A binder for the DUF1659 domain-containing protein from Bacillaceae faced two kinds of chemistry at one site. A helix offered largely nonpolar side chains interspersed with hydroxyl groups, while the neighboring strand and loop presented positive charges and backbone groups able to form hydrogen bonds.

Target sequence: MANLEHKHAVLKLYFEGEVTEDGKMRTKSKSYRNLRANVTADQLETVAVSLSSFSDSVYIGAEKIETMQVI

Starting minibinder, 83 residues: QKEKKSKKEKRAEILKELKRIIGKSSKYMRRDIVRAVEESESFESLLRKFKKLFKRYKKKYGKKASEKLLDIYVQIALVFIFQ

The two are predicted to dock like this:
């Protein structure tokens, strides 16, 4: 009998960066580790938006990256 | 089933979680963060106080210290919003 358990989660914010020679927009990211389990999308959005307000860079969006342990 | 807690009970829970989150932060950073949490009745107030701390820390202690403050802010904000 196997289960998936929360192991680690990261909140990753993306911001606009420089435009490359190819004309493509580069992105910059900042990661915030050690998110607790069971954080909802609404809670993450609220925190991410508030956190983006500390930066002068243009905020694009955020991701939650979660690692699960098979046990 | 969700039970409404008094402001005193909510604050006590936040402060308990805060001690775990802050960990081995410097003594002055720990004191500043605890005060900011204790003085905040709303998420908006918390954000405002952390923005002031961020500017002060960046100027006084540099980028590394201000970024550490943001690492802690994320955890505290999540606890604050859960309440």
């Amino acid at each position: 009998m196997a289960n998936l358990e929360h192991k680690h989660a990261v909140l990753k914010l993306y911001f606009e960066g420089e435009v490359t020679e190819d004309g493509k927009m580069r992105t910059k990211s900042k990661s915030y580790r050690n998110l607790r389990a069971n954080v909802t999308a609404d809670q993450l959005e609220t925190v991410a938006v508030s956190l983006s307000s500390f930066s002068d860079s243009v905020y694009i969006g955020a991701e939650k990256i979660e690692t699960m342990q098979v046990i | 089933q969700k039970e409404k807690k008094s402001k005193k009970e909510k604050r006590a829970e936040i402060l308990k979680e805060l001690k775990r989150i802050i960990g081995k932060s410097s003594k002055y950073m720990r004191r500043d963060i605890v005060r900011a949490v204790e003085e905040s009745e709303s998420f908006e107030s918390l954000l405002r106080k952390f923005k002031k701390l961020f500017k002060r820390y960046k100027k006084k202690y540099g980028k590394k210290a201000s970024e550490k403050l943001l690492d802690i802010y994320v955890q505290i904000a999540l606890v604050f919003i859960f309440q």

The binder's third and fourth helices lay against the target's helix around Val47, Leu51 and Phe54, and reached its strand and loop between Lys30 and Val39. All structures were modelled, and each effect on binding was a computed judgment of the interface rather than a measurement. Every edit was to the binder, and each variant was built on and compared with the running best.

## Variant 1: positions 75 and 77

The edits p.Gln75Arg and p.Ala77Val replaced a glutamine hydrogen-bonded to the backbone of target Arg33 and Asn34, and an alanine resting on target Val47. Predicted affinity was much lower. Val77 still met Val47, but Arg75 only grazed Asn34. Losing the hydrogen bonds and adding positive charge near the target's arginines may both have hurt.

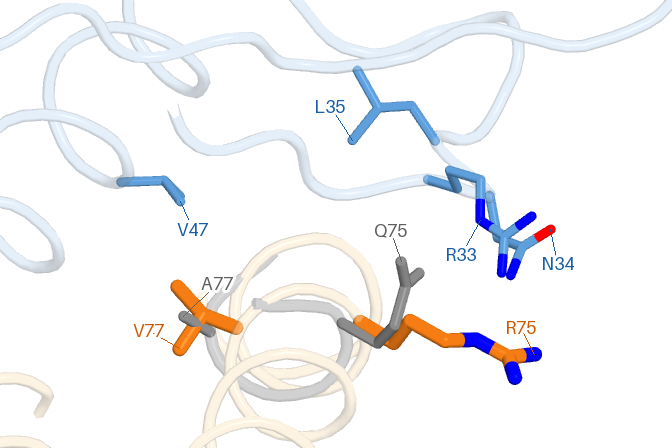
The edits p.Gln75Arg and p.Ala77Val near target Arg33, Asn34 and Val47, with old side chains gray, new ones orange and target residues blue. The close-ups each come from a single predicted structure, whose polar contacts are dashed; the discussion ignores those that don't recur across predictions.

## Variant 2: positions 50, 54, 70 and 82

This variant combined p.Phe50Leu, p.Phe54Trp, p.Leu70Glu and p.Phe82Leu. The first three residues had packed against target Phe54, Leu70 also against Leu51, and Phe82 against target Arg36 and Gln43. The calculation strongly disfavored it. Glu70 gained a salt bridge to target Lys30 and a hydrogen bond to Tyr32 but left Leu51, while Leu50 lost steady contact. The polar gains apparently could not repay the lost packing.

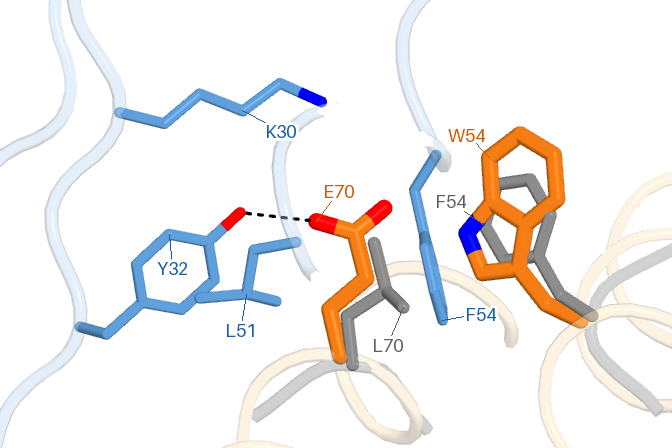
The edits p.Leu70Glu and p.Phe54Trp beside target Lys30, Tyr32, Leu51 and Phe54.

## Variant 3: positions 75 and 77

Here p.Gln75Asn shortened the amide bonded to the target's Arg33 and Asn34 backbone, and p.Ala77Val again enlarged the residue on target Val47. The result was a predicted loss. Asn75 bonded to the backbone of target Asn34 and Arg36, perhaps explaining why it fared less poorly than arginine. In both Val77 variants, binder Ile81 left target Thr46, hinting that valine displaced the helix.

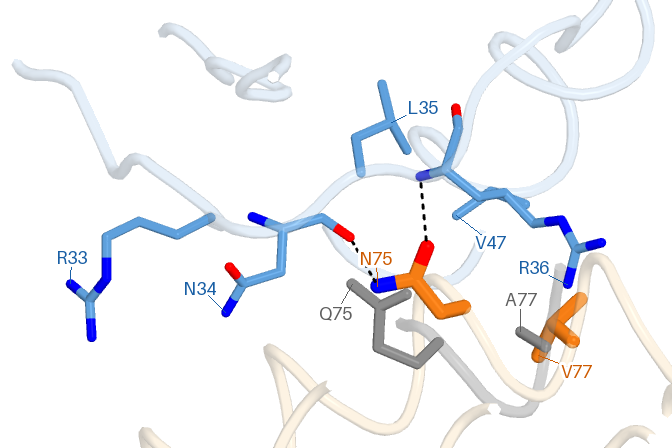
The edits p.Gln75Asn and p.Ala77Val with target Arg33, Asn34, Arg36 and Val47.

## Variant 4: positions 47, 54, 70 and 82

The edits p.Leu47Tyr, p.Phe54Met and p.Leu70Pro changed residues surrounding target Phe54, while p.Phe82Tyr altered the ring on target Arg36 and Gln43. Together they were predicted to impair binding severely. No reliable binding arrangement emerged. Proline, which disrupts helical hydrogen bonding, was a plausible but unproven cause.

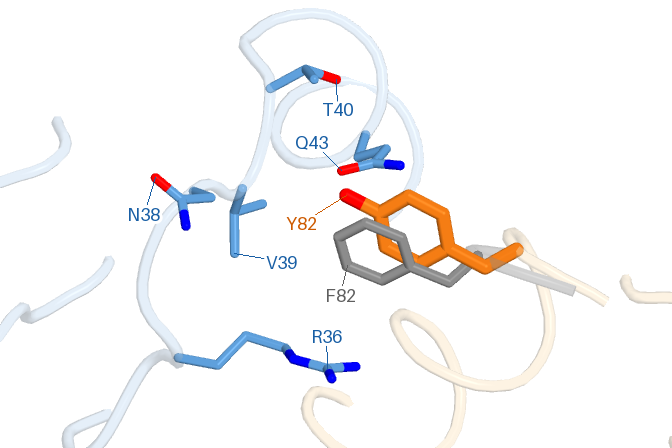
The edit p.Phe82Tyr near target Arg36 and Gln43, overlaid on the earlier design's pose.

## Variant 5: positions 73 and 77

Binder Tyr73 had hydrogen-bonded to target Ser50 and packed against Leu51 and Phe54, while Ala77 touched target Val47. With p.Tyr73Leu and p.Ala77Ile, the predicted loss was large, and the binder could not be placed confidently. Leucine lacked tyrosine's hydroxyl and ring, and isoleucine may have crowded Val47.

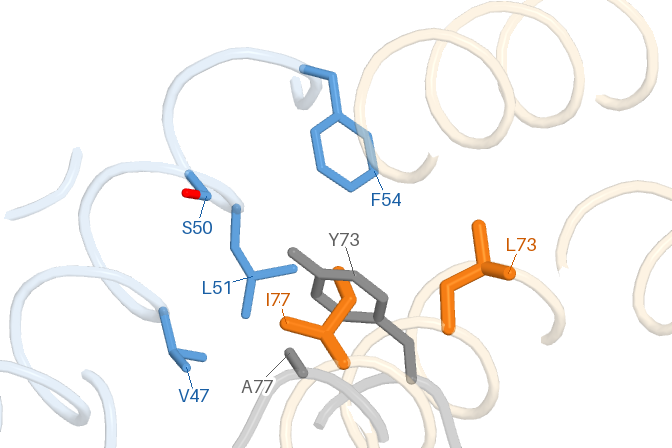
The edits p.Tyr73Leu and p.Ala77Ile facing target Val47, Ser50, Leu51 and Phe54.

## Variant 6: positions 47, 67, 71 and 78

The edits were p.Leu47Gln, p.Glu67Ala, p.Asp71Leu and p.Leu78Met. Leu47 had covered target Ser50 and Phe54, Glu67 and Asp71 had brushed target Lys30 and Tyr32 respectively, and Leu78 had met target Val47. Predicted affinity was lower. Leu71 packed against Tyr32 and Met78 reached target Leu35, but Gln47 bonded to Ser50 and left Phe54. Burying a polar amide, or removing acids near the basic strand, may have outweighed the added packing.

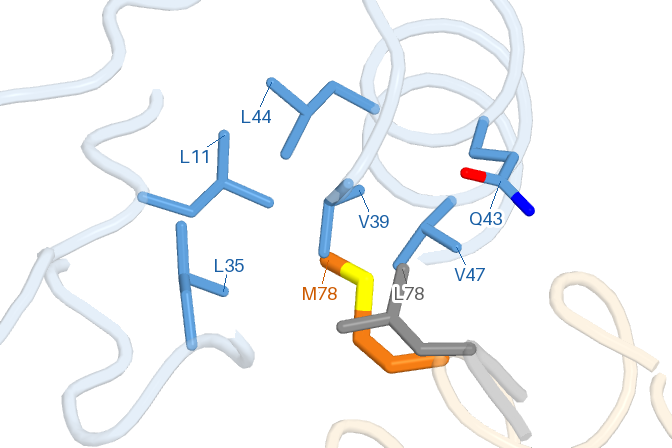
The edit p.Leu78Met among target Leu35, Val39 and Val47.

## Variant 7: positions 71 and 75

Next came p.Asp71Gln and p.Gln75Glu. Asp71 had scarcely reached target Tyr32, whereas Gln75 had bonded to the target's Arg33 and Asn34 backbone. The calculation favored the pair, which became the running best. Gln71 lay against Tyr32 and Arg33 and took over a hydrogen bond to the Arg33 backbone, while Glu75 rested on Asn34. The longer reach at 71 and an acid near the basic loop could each have helped.

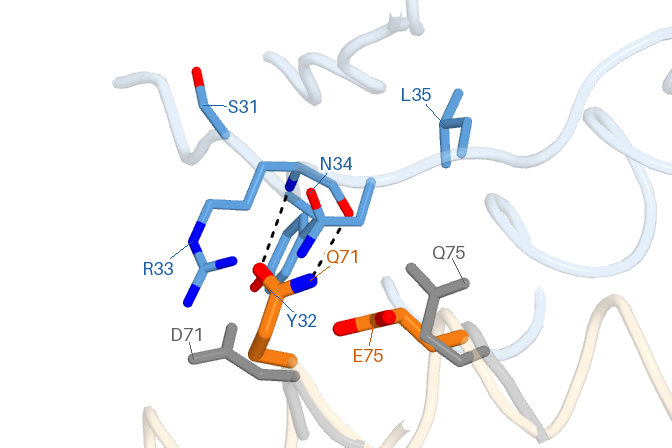
The edits p.Asp71Gln and p.Gln75Glu along target Tyr32, Arg33 and Asn34.

## Variant 8: positions 43 and 77

The edit p.Phe43Gln removed a ring from target Thr46 and Ser50, and p.Ala77Leu added bulk opposite target Val47. Predicted affinity was far lower. Gln43 hardly reached Thr46, and although Leu77 met Val47, binder Leu47, Leu70 and Ile81 each lost a contact. The larger side chain may have propped the helices apart.

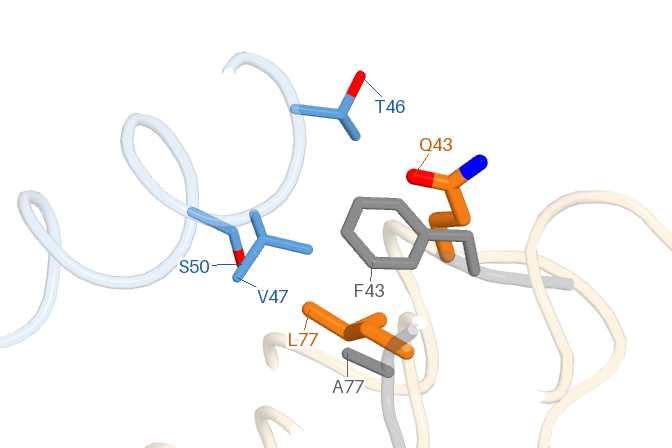
The edits p.Phe43Gln and p.Ala77Leu opposite target Thr46, Val47 and Ser50.

## Variant 9: positions 28, 44, 74 and 81

The edits p.Tyr28Trp and p.Glu44Lys changed residues without steady target contact. Alongside them, p.Val74Thr altered the residue on target Tyr32 and Leu51, and p.Ile81Leu the one on target Gln43 and Thr46. This set was predicted to improve binding and became the running best. Thr74 and Leu81 kept the same partners, and binder Ala77 eased away from target Val47, so the contacts did not explain the gain.

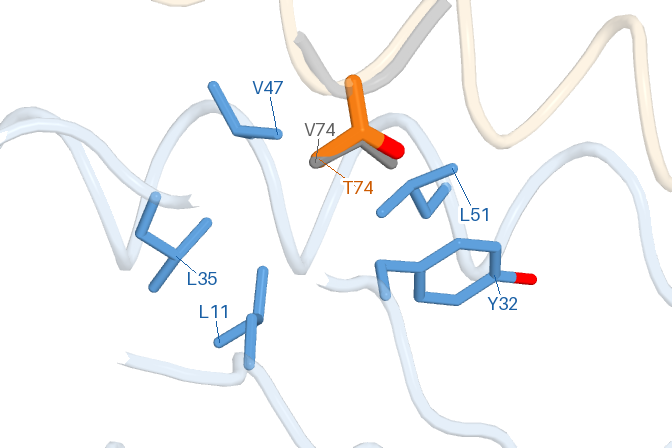
The edit p.Val74Thr beside target Tyr32 and Leu51.

## Variant 10: positions 47, 68, 75 and 81

This variant carried p.Leu47Met, p.Lys68Pro, p.Glu75Leu and p.Leu81Ile. Leu47 had touched target Ser50 and Phe54, Glu75 target Asn34, and Leu81 target Gln43 and Thr46; Lys68 had no steady partner. A large predicted loss followed, with no dependable model of the complex. Isoleucine had served at 81 before, so suspicion fell more on the helical proline and the lost acid.

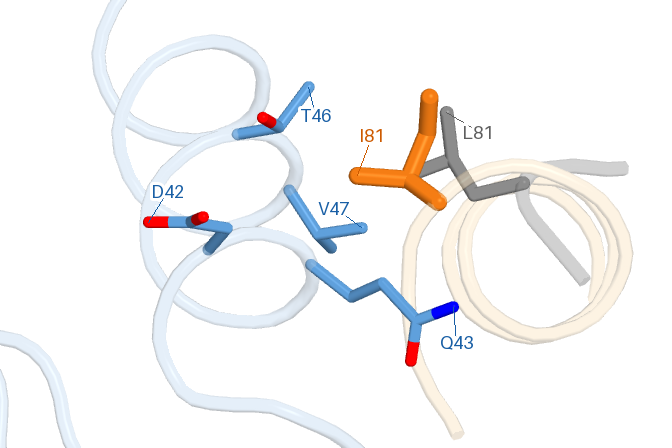
The edit p.Leu81Ile near target Gln43 and Thr46, overlaid on the earlier design's pose.

## Variant 11: positions 47 and 82

The edits p.Leu47Val and p.Phe82Ala trimmed residues lying on target Ser50 and Phe54 and on target Arg36, respectively. Predicted affinity was essentially unchanged, and the running best stood. Val47 kept only Ser50, and Ala82 skimmed Arg36 and Gln43, suggesting that neither position needed its full bulk.

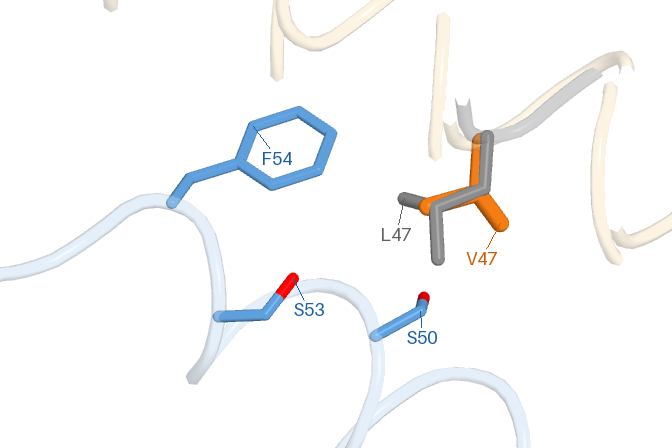
The edit p.Leu47Val near target Ser50, Ser53 and Phe54.

## Variant 12: positions 43, 50, 54 and 79

Here p.Phe43Tyr, p.Phe50Tyr, p.Phe54Trp and p.Val79Thr were combined. Phe43 had covered target Thr46 and Ser50, binder Phe54 had packed against target Phe54 with Phe50 at its fringe, and Val79 had brushed target Arg36. The variant was heavily disfavored by the calculation. Tyr43 and Thr79 hydrogen-bonded to Ser50 and Arg36 respectively, yet binder Leu70 left target Leu51. The larger rings may have disturbed the nonpolar cluster.

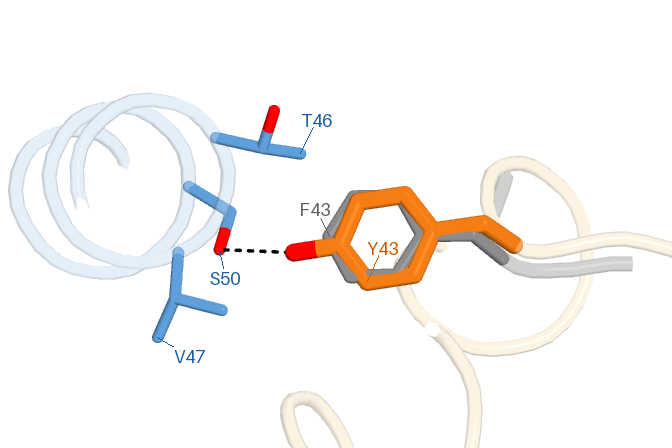
The edit p.Phe43Tyr beside target Thr46 and Ser50.

## Variant 13: positions 71 and 82

With p.Gln71Met and p.Phe82Met, methionines replaced the amide against target Tyr32 and Arg33 and the ring on target Arg36. The calculation showed no clear preference, so neither edit was kept. Met71 retained Tyr32 without the backbone hydrogen bond, Met82 added target Val39, and binder Glu17 formed a salt bridge with Arg36. These changes may have offset one another.

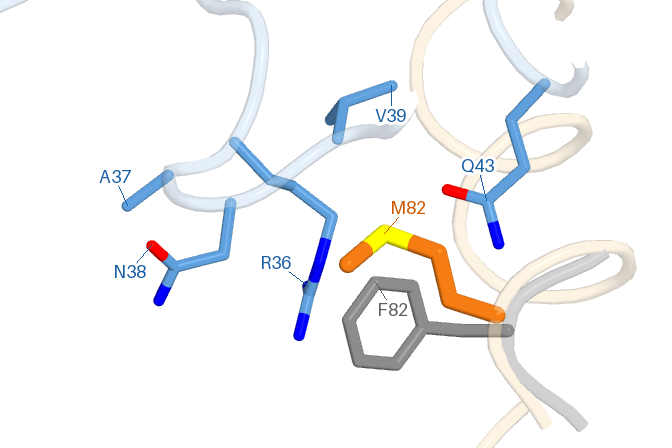
The edit p.Phe82Met near target Arg36 and Val39.

## Variant 14: positions 71, 75, 77 and 79

The edits p.Gln71Arg and p.Glu75Leu replaced polar residues along target Tyr32, Arg33 and Asn34, while p.Ala77Trp and p.Val79Glu changed light contacts with target Val47 and Arg36. Binding was predicted to be greatly impaired, and the binder's placement was uncertain. Arginine facing a basic strand and tryptophan in an alanine's space were both plausible causes.

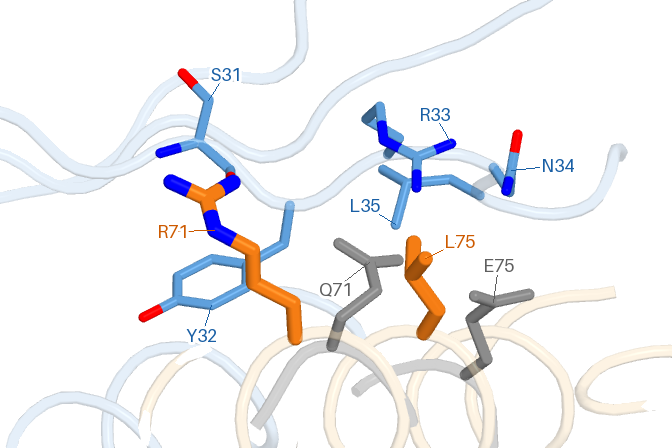
The edits p.Gln71Arg and p.Glu75Leu near target Tyr32, Arg33 and Asn34, overlaid on the earlier design's pose.

## Variant 15: positions 73 and 75

The edit p.Tyr73Lys replaced the tyrosine engaging target Ser50, Leu51 and Phe54, and p.Glu75Ile the acid on target Asn34. The predicted loss was severe. The binder adopted a different pose, in which neither new residue held steady contact. A charged lysine probably suited the nonpolar patch poorly, though its effect was not isolated.

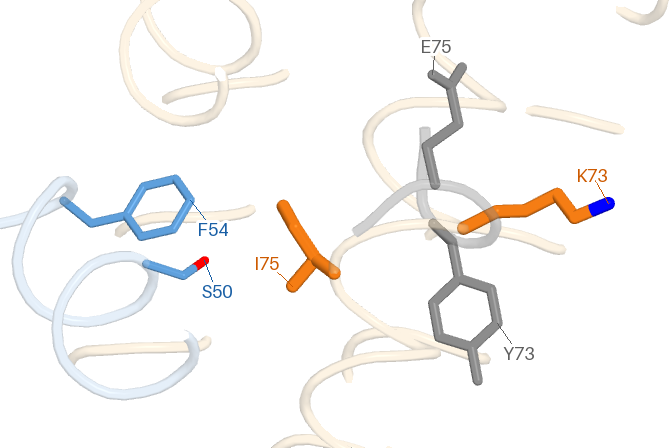
The edits p.Tyr73Lys and p.Glu75Ile with target Ser50 and Phe54, the old binder overlaid on the new pose.

## Variant 16: positions 47, 54, 70 and 82

The edits p.Leu47Tyr, p.Phe54Glu and p.Leu70Glu changed residues enclosing target Phe54, and p.Phe82Tyr the ring on target Arg36. Predicted affinity was much lower. Both glutamates lay against Phe54, where burying their charges was probably costly. Binder Lys51 also lost its hydrogen bond to target Ser53, and binder Glu67 its salt bridge to target Lys30.

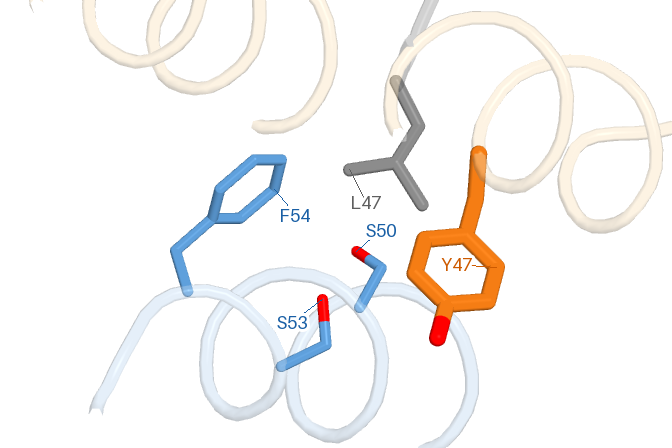
The edit p.Leu47Tyr near target Ser50, Ser53 and Phe54.

## Variant 17: positions 43, 47, 51 and 78

The edits p.Phe43Leu, p.Leu47Met and p.Lys51Met altered residues spanning target Thr46, Ser50, Ser53 and Phe54, while p.Leu78Phe enlarged the residue on target Val39, Gln43 and Val47. There was no appreciable predicted gain or loss, and the running best remained. Phe78 additionally reached target Leu35 and Leu44, perhaps compensating for weaker packing by Leu43 and the hydrogen bond to Ser53 that Met51 could not make.

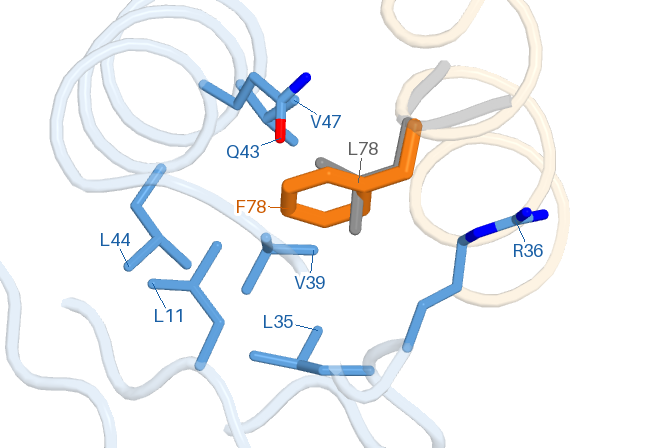
The edit p.Leu78Phe among target Leu35, Val39, Leu44 and Val47.

## The resulting design

The overall best was variant 9, carrying p.Tyr28Trp, p.Glu44Lys, p.Asp71Gln, p.Val74Thr, p.Gln75Glu and p.Ile81Leu. Its interface was modelled confidently, and its predicted affinity was far higher than that of the start.

Final sequence: QKEKKSKKEKRAEILKELKRIIGKSSKWMRRDIVRAVEESESFKSLLRKFKKLFKRYKKKYGKKASEKLLQIYTEIALVFLFQ

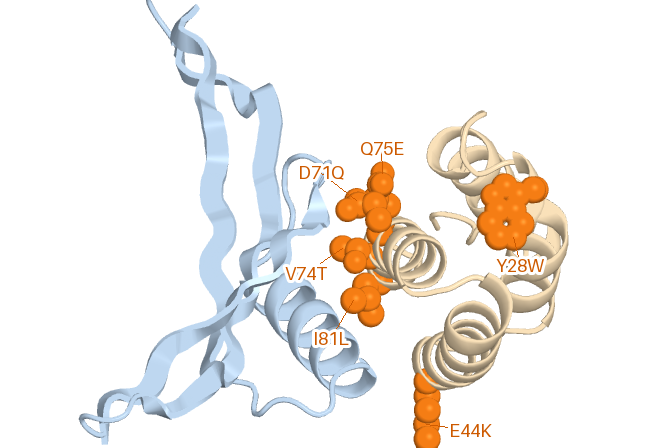
The whole final complex, with the target pale blue, the binder pale orange and side chains differing from the start as orange spheres.

Because edits always came in groups, preferences at single positions remained inferences. The predictions favored surrounding target Leu51 and Phe54 with binder Phe54, Leu70 and Tyr73, the tyrosine also bonding to target Ser50. Binder Phe43, Thr74, Leu78 and Leu81 extended the packing along the target's helix. Against the basic strand and loop, they favored polar or acidic side chains: Glu67, Gln71 and Glu75. Binder position 82 tolerated smaller residues, 47 accepted valine or methionine, and 78 accommodated phenylalanine.

The predictions disfavored variants with anything larger than alanine at 77, replacements at 54, 70 or 73, arginine or aliphatic residues at 75, or proline in the fourth helix. Extra hydrogen bonds and salt bridges did not rescue designs that disturbed the nonpolar center.